Target, a carrier domain-containing protein from Streptomyces: MSVTQQSVFGFMRDQLKKTFQIPDDQIEPTTTFGELELDSLALAELAVLLGEELGVTVTEDGITAETTLAEFAGEVEALVAPARAAQ

Starting binder, a nanobody (VHH) of 119 residues: QLQLVETGGGLVKPGGSLRLSCVVSGFTDDDYVDAWVRQAPGKELEWVSNISEKFEITYYEDSVKGRFTISTDNAKNTLYLQMSSLKPEDTAVYYCARLLPGSGGRIYWGQGTQVTVSS

Predicted complex (target, then binder):
Amino acid sequence: MSVTQQSVFGFMRDQLKKTFQIPDDQIEPTTTFGELELDSLALAELAVLLGEELGVTVTEDGITAETTLAEFAGEVEALVAPARAAQ
Amino acid sequence: QLQLVETGGGLVKPGGSLRLSCVVSGFTDDDYVDAWVRQAPGKELEWVSNISEKFEITYYEDSVKGRFTISTDNAKNTLYLQMSSLKPEDTAVYYCARLLPGSGGRIYWGQGTQVTVSS
């Protein structure tokens, strides 16, 4: 599965809104995963969606409540497209 | 100083296995992505597998999925690539690399280790 032209953060935002029904005003780059209050099943589902879209293996165990959406998305971006991150 | 040093390359028959190691030293950054990158004779660099240990995320290039496993041992500052079911097309120089997203995306490279898969 190839990386889409959409940013990783943009893909996460879309999934949080559509699949997990998180209000759009709660989804900012500085929002933490703890602020979203997703249970472990929801986090596992998000991890699967990210893995399928981006061609990576993601586990919810690597995500802490203090991690911001931007931090996570940035590292995933660097991991799937190193040349883009090295810019 | 900042160093990445690969070991574990060698000659192996098709279907065989090798484990590459990369000892990393001198880095203080908390945010990084580690990678194995290979270059076959006459070919461009190919990113084989990437890992974020912090977030437990891994990536594998399609041709190695199911055959190669990337891992880390932070106590030893070592990155690994376990290669199995090796094929002649896996013949290449394998480099380990560390990408620092918070430092402008700078990439640091090792010297490389040769892997040759031949009958």

The site comprises a target helix, including Glu71, Phe72, Glu75, Ala78 and Leu79, and neighbouring loops that contribute Val56 to Thr67 on one side and Pro82 on the other. The nanobody meets this partly acidic, partly nonpolar surface mainly through CDR2, with further contacts from CDR1, CDR3 and the framework. Residues are numbered sequentially along each chain, not by an antibody scheme. All structures, and every gain or loss described, are computational estimates rather than measurements.

Thr58 to Ile in CDR2, combined with Leu99 to Lys in CDR3, is expected to hurt binding greatly. In the parent, meaning the best design so far, Thr58 makes a backbone-to-backbone hydrogen bond with target Thr57, and Leu99 rests against target Ala78 and Pro82. The mutant has no reliably modelled binding mode. A charge may be unwelcome on that nonpolar patch, but the two substitutions cannot be judged separately, and neither is kept.

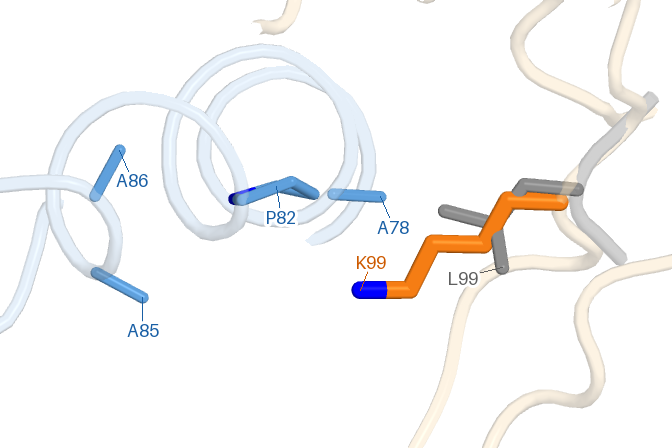
Binder Leu99 to Lys near target Ala78, Pro82, Ala85 and Ala86, with the old side chain gray, the new one orange and target residues blue. The close-ups each come from a single predicted structure, whose polar contacts are dashed; the description keeps to bonds found in a majority of the models.

With Leu99 to Ile alone, predicted binding is improved. Isoleucine keeps this CDR3 position nonpolar but branches closer to the backbone, and it only grazes target Ala78 and Pro82, against which leucine was packed. The contacts therefore do not explain the gain. This mutant becomes the parent.

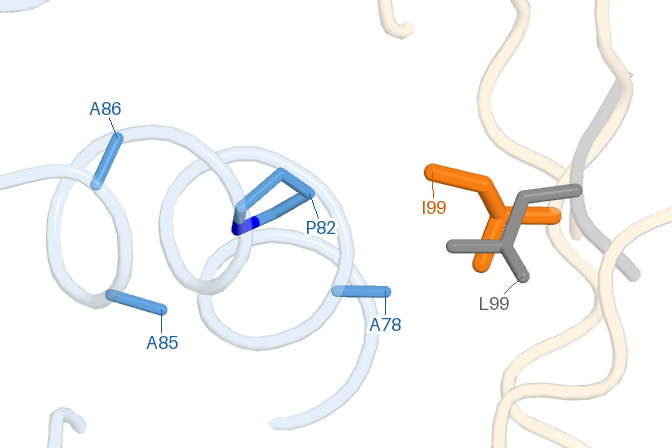
Binder Leu99 to Ile near target Ala78, Pro82, Ala85 and Ala86.

The Glu56 to Gly mutant, altered in CDR2, is predicted to bind far more weakly. Glu56 lies near the like charge of target Asp61, but it also hydrogen-bonds to target Thr59 and packs against Asp61 and Gly62. Glycine merely brushes target residues 57 to 59. Elsewhere, target Glu75 gains a hydrogen bond from the backbone of binder Tyr32 and loses its packing with binder Val33. Lost side-chain contacts and a more flexible loop probably outweigh any relief from repulsion, and Glu56 stays.

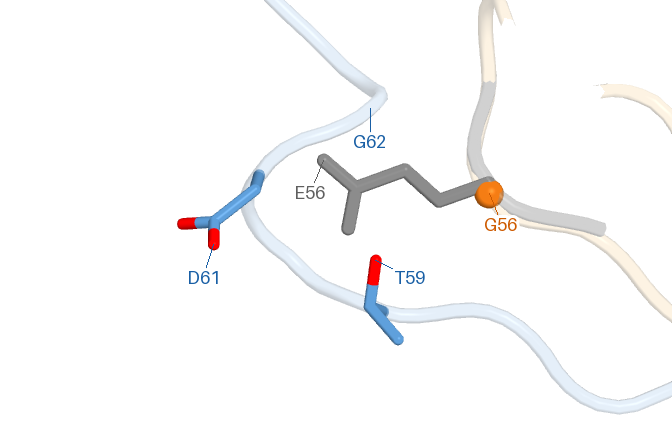
Binder Glu56 to Gly beside target Thr59, Asp61 and Gly62.

Ser52 to Arg together with Phe55 to Met, both in CDR2, ranks far lower than the parent. Ser52 nestles against target Glu75 and hydrogen-bonds to it, while the Phe55 ring lies across target Thr67, Glu71, Phe72 and Glu75. The mutant cannot be placed with confidence. Arginine complements the helix in charge but may be too long for the space, although the loss of the ring could also account for the result. The pair is discarded.

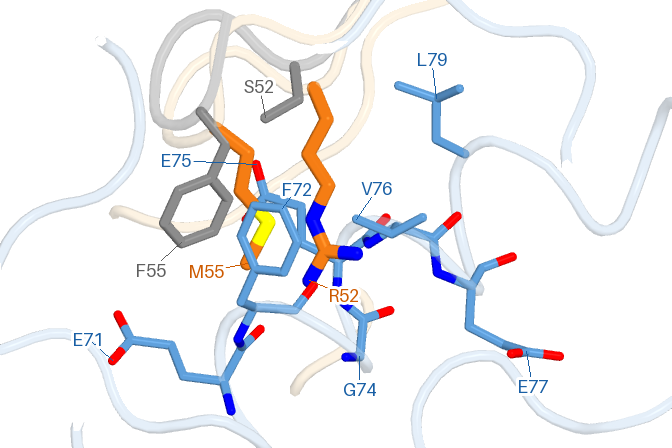
Binder Ser52 to Arg and Phe55 to Met, laid onto the parent's pose, with target residues including Glu71, Phe72, Glu75 and Leu79.

Ser52 to His, made singly, sharply reduces predicted binding. No dependable complex is obtained, so it is unclear whether anything replaces the serine's bond to target Glu75. Histidine can donate a hydrogen bond, but its ring plausibly does not fit where a small hydroxyl meets the helix. The parent keeps Ser52.

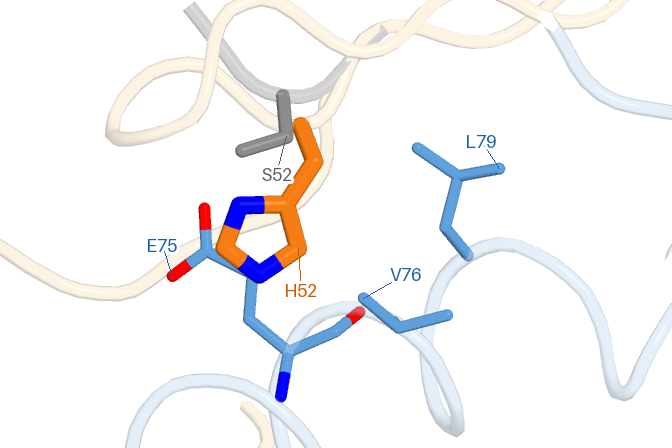
Binder Ser52 to His, laid onto the parent's pose, with target Glu75, Val76 and Leu79.

The single mutant Phe55 to Met is expected to be a much weaker binder. The parent's packing around target Phe72 and the neighbouring glutamates gives way to an uncertain arrangement. Because methionine is also hydrophobic and of comparable size, the flat, rigid shape of the ring seems to matter. The substitution is not retained.

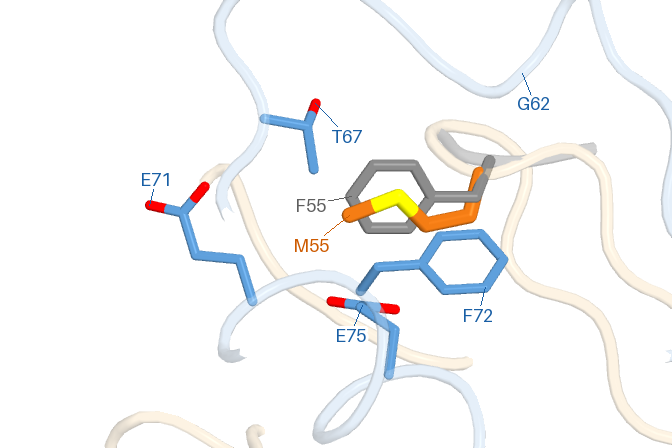
Binder Phe55 to Met among target Gly62, Thr67, Glu71, Phe72 and Glu75.

When Phe55 is changed to Arg, predicted binding is greatly reduced. Arginine could in principle pair with target Glu71 or Glu75, yet no convincing pose emerges. The position appears to need a nonpolar surface to cover target Phe72 and the aliphatic parts of those glutamates, despite the nearby charges. Phe55 remains.

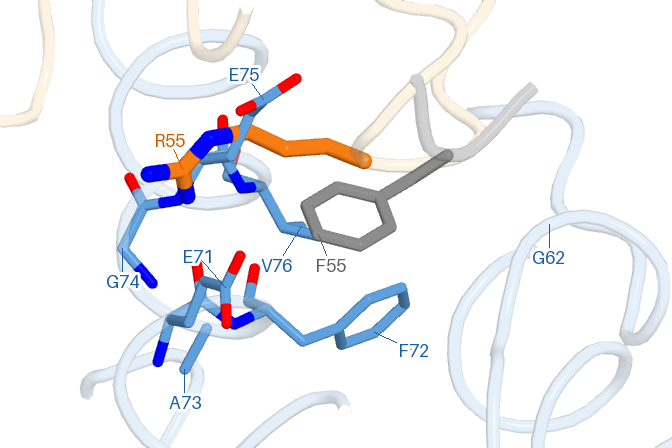
Binder Phe55 to Arg, laid onto the parent's pose, with target Gly62 and Glu71 through Val76.

Ile51 to Leu with Ser52 to Trp, at adjacent CDR2 positions, is expected to hurt severely. Ile51 has only glancing contact with target Leu79, whereas Ser52 is bonded to target Glu75, and the mutant's placement is unresolved. Crowding by tryptophan would agree with the histidine result, though an effect of Leu51 cannot be excluded. The parent is unchanged.

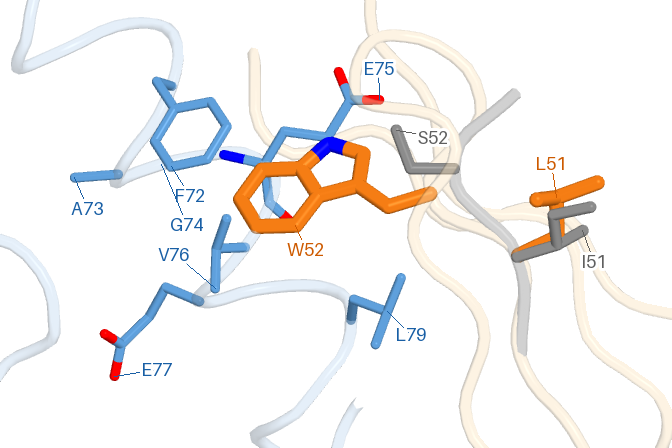
Binder Ile51 to Leu and Ser52 to Trp, laid onto the parent's pose, with target Phe72 through Glu77 and Leu79.

In CDR1, Asp31 to Lys gives a mutant that ranks far lower. Asp31 sits close to target Glu71 and Glu75, so reversing its charge might seem favorable. The lysine, however, scarcely reaches either glutamate and forms no salt bridge. These contacts leave the size of the loss unexplained, and the substitution is dropped.

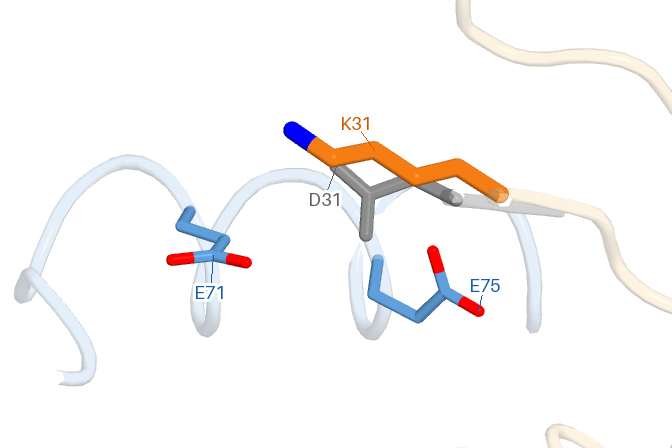
Binder Asp31 to Lys opposite target Glu71 and Glu75.

Asp31 to Ser is expected to help. Serine removes the negative charge facing target Glu71 and Glu75 and hydrogen-bonds to Glu75, which also gains a salt bridge with binder Lys54. Less repulsion and the added polar contacts are the likely sources of the improvement. Ser31 joins Ile99 in the parent.

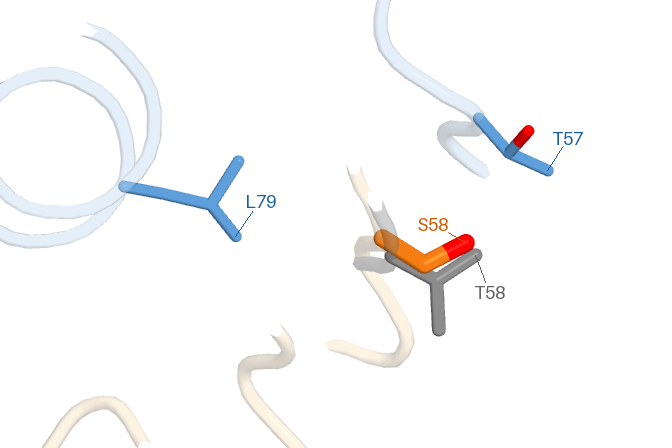
Binder Thr58 to Ser near target Thr57 and Leu79.



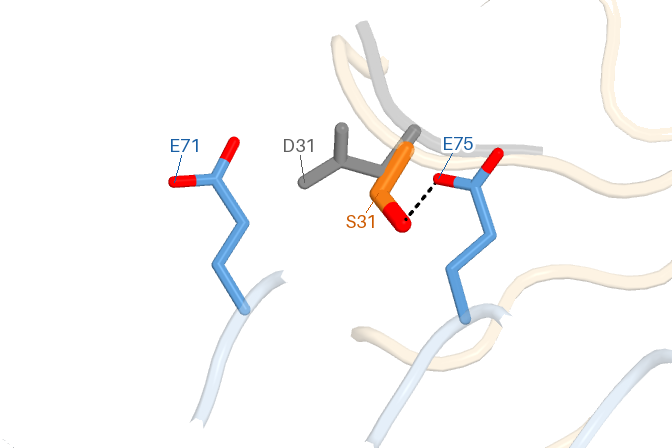
Binder Asp31 to Ser opposite target Glu71 and Glu75.

Thr58 to Ser, a CDR2 mutant made just before Asp31 to Ser and so compared with the parent that still carries Asp31, is predicted to bind far more weakly. The parent's hydrogen bond to target Thr57 uses only backbone atoms, yet the mutant has no trustworthy pose. Threonine's branched side chain may help hold the strand in the extended shape that this bond requires. Thr58 is kept.

With Ser31 now in the parent, Ser31 to Tyr reduces predicted binding. Tyrosine packs against target Glu71 and Glu75 and hydrogen-bonds to Glu71 instead of Glu75, while the backbone of binder Tyr32 gains a bond to Glu75. Binder Lys54, however, loses salt bridges to both glutamates, which may cost more than the ring supplies here. The parent retains serine.

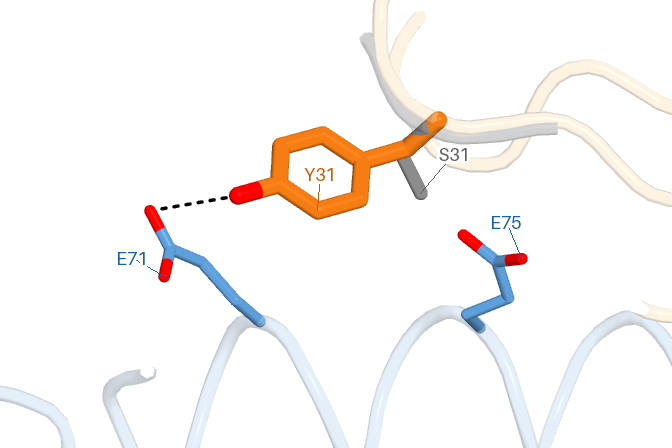
Binder Ser31 to Tyr opposite target Glu71 and Glu75.

The mutant carrying Ser31 to Phe and Glu56 to Lys is predicted to bind more tightly. Phe31 trades the serine's hydrogen bond for packing against target Glu71 and Glu75, and Lys56 lies against target Asp61 without the former charge conflict, although no salt bridge is modelled. The binder's Tyr32 backbone bonds to Glu75, and its Phe55 gains contact with target Gly62 and Ile63. In exchange, binder Lys54 loses its salt bridges and binder Asn50 no longer packs against target Leu79. Since tyrosine at position 31 makes a similar trade and ranks lower, Lys56 may drive the gain, but no mutant isolates it. Both substitutions are carried forward.

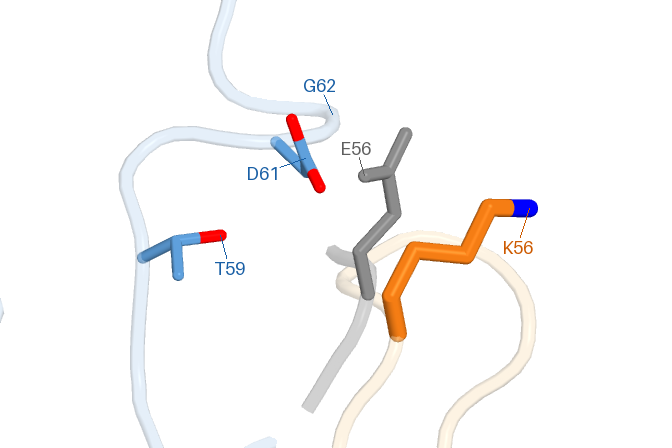
Binder Glu56 to Lys beside target Thr59, Asp61 and Gly62.

Phe31 to Asp, paired with Ser103 to Phe in CDR3, is expected to give a weaker binder. Aspartate replaces the ring's packing with a like charge beside target Glu71 and Glu75, and the backbone bond from binder Tyr32 disappears. Binder Lys54 regains a salt bridge to Glu71 and binder Phe55 touches target Thr67 again, evidently without making up the difference. Position 103 has no consistent target contact in either form, so Asp31 is the likelier cause, though unproven. Neither is adopted.

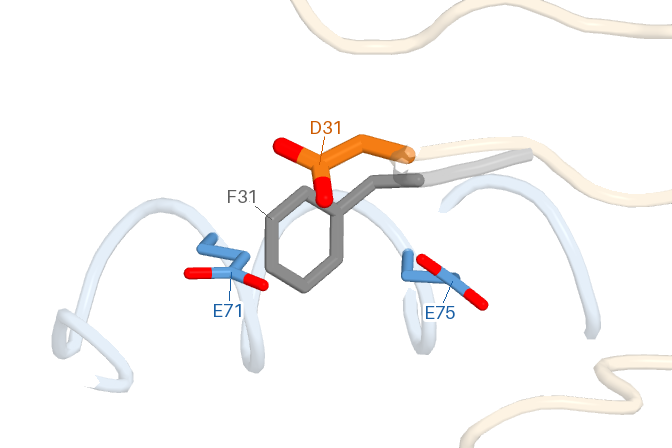
Binder Phe31 to Asp opposite target Glu71 and Glu75.

For Asn50 to Asp in CDR2, predicted binding is greatly reduced. Asn50 hydrogen-bonds to the backbone of target Leu79, and the mutant yields no well-defined complex. The amide probably donates to a backbone carbonyl, which a carboxylate of nearly the same shape cannot do. Asn50 stays.

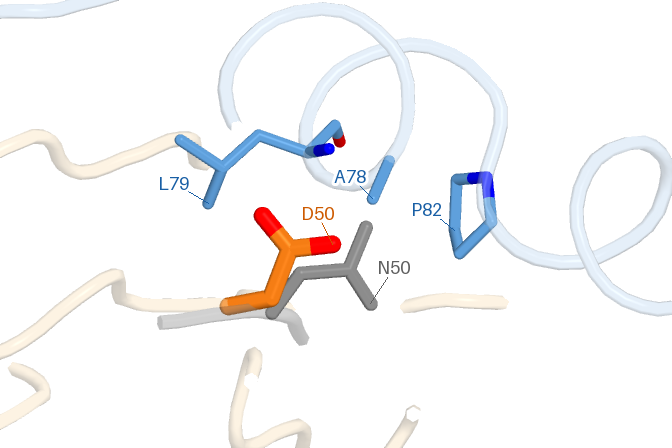
Binder Asn50 to Asp near target Ala78, Leu79 and Pro82.

Ser52 to Ala ranks far lower than the parent. Alanine lacks the hydroxyl that bonds to target Glu75, and the mutant cannot be positioned reliably. Crowding cannot explain a loss with so small a residue, which suggests that the hydrogen bond itself matters. The serine is retained.

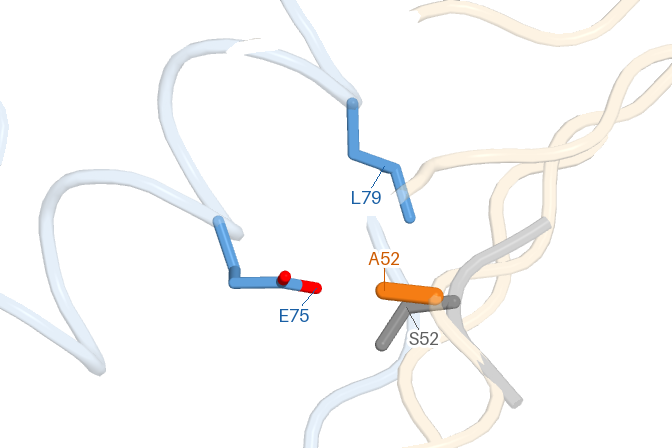
Binder Ser52 to Ala near target Glu75 and Leu79.

The best design overall differs from the start by Asp31 to Phe, Glu56 to Lys and Leu99 to Ile. It ranks far higher than the starting binder, and its interface is predicted with confidence.

Its sequence is: QLQLVETGGGLVKPGGSLRLSCVVSGFTDDFYVDAWVRQAPGKELEWVSNISEKFKITYYEDSVKGRFTISTDNAKNTLYLQMSSLKPEDTAVYYCARILPGSGGRIYWGQGTQVTVSS

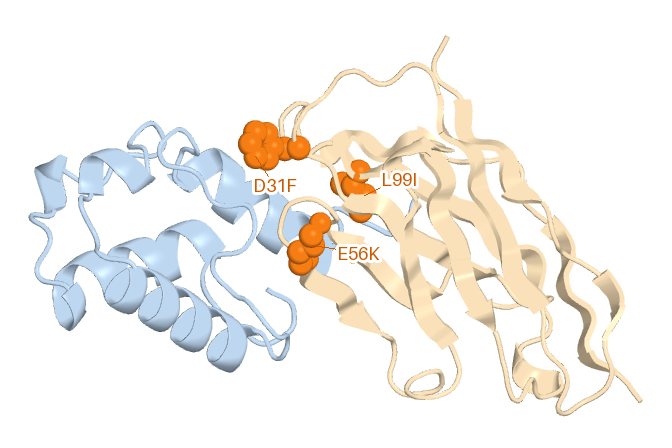
The whole final complex, with the target pale blue, the binder pale orange and the side chains that differ from the start as orange spheres.

For this target, the predictions favor a binder anchored by CDR2: an amide at position 50 for the backbone of target Leu79, a small hydroxyl at 52 for target Glu75, an aromatic ring at 55 against target Phe72, and threonine at 58. Binder Val33, Trp47, Ile57 and Tyr59 cover nearby nonpolar surface, although they are not varied here. At position 99, facing target Ala78 and Pro82, isoleucine is preferred to leucine. Position 31 does better with serine than with aspartate or tyrosine, and the highest-ranked combination pairs phenylalanine there with lysine at 56, beside target Asp61. The predictions disfavor aspartate at 31 or 50, glycine at 56, and every tested replacement of Ser52, Phe55 or Thr58. They also argue against adding positive charge simply because the site is acidic, since lysine at 31 and arginine at 55 are each expected to weaken binding greatly.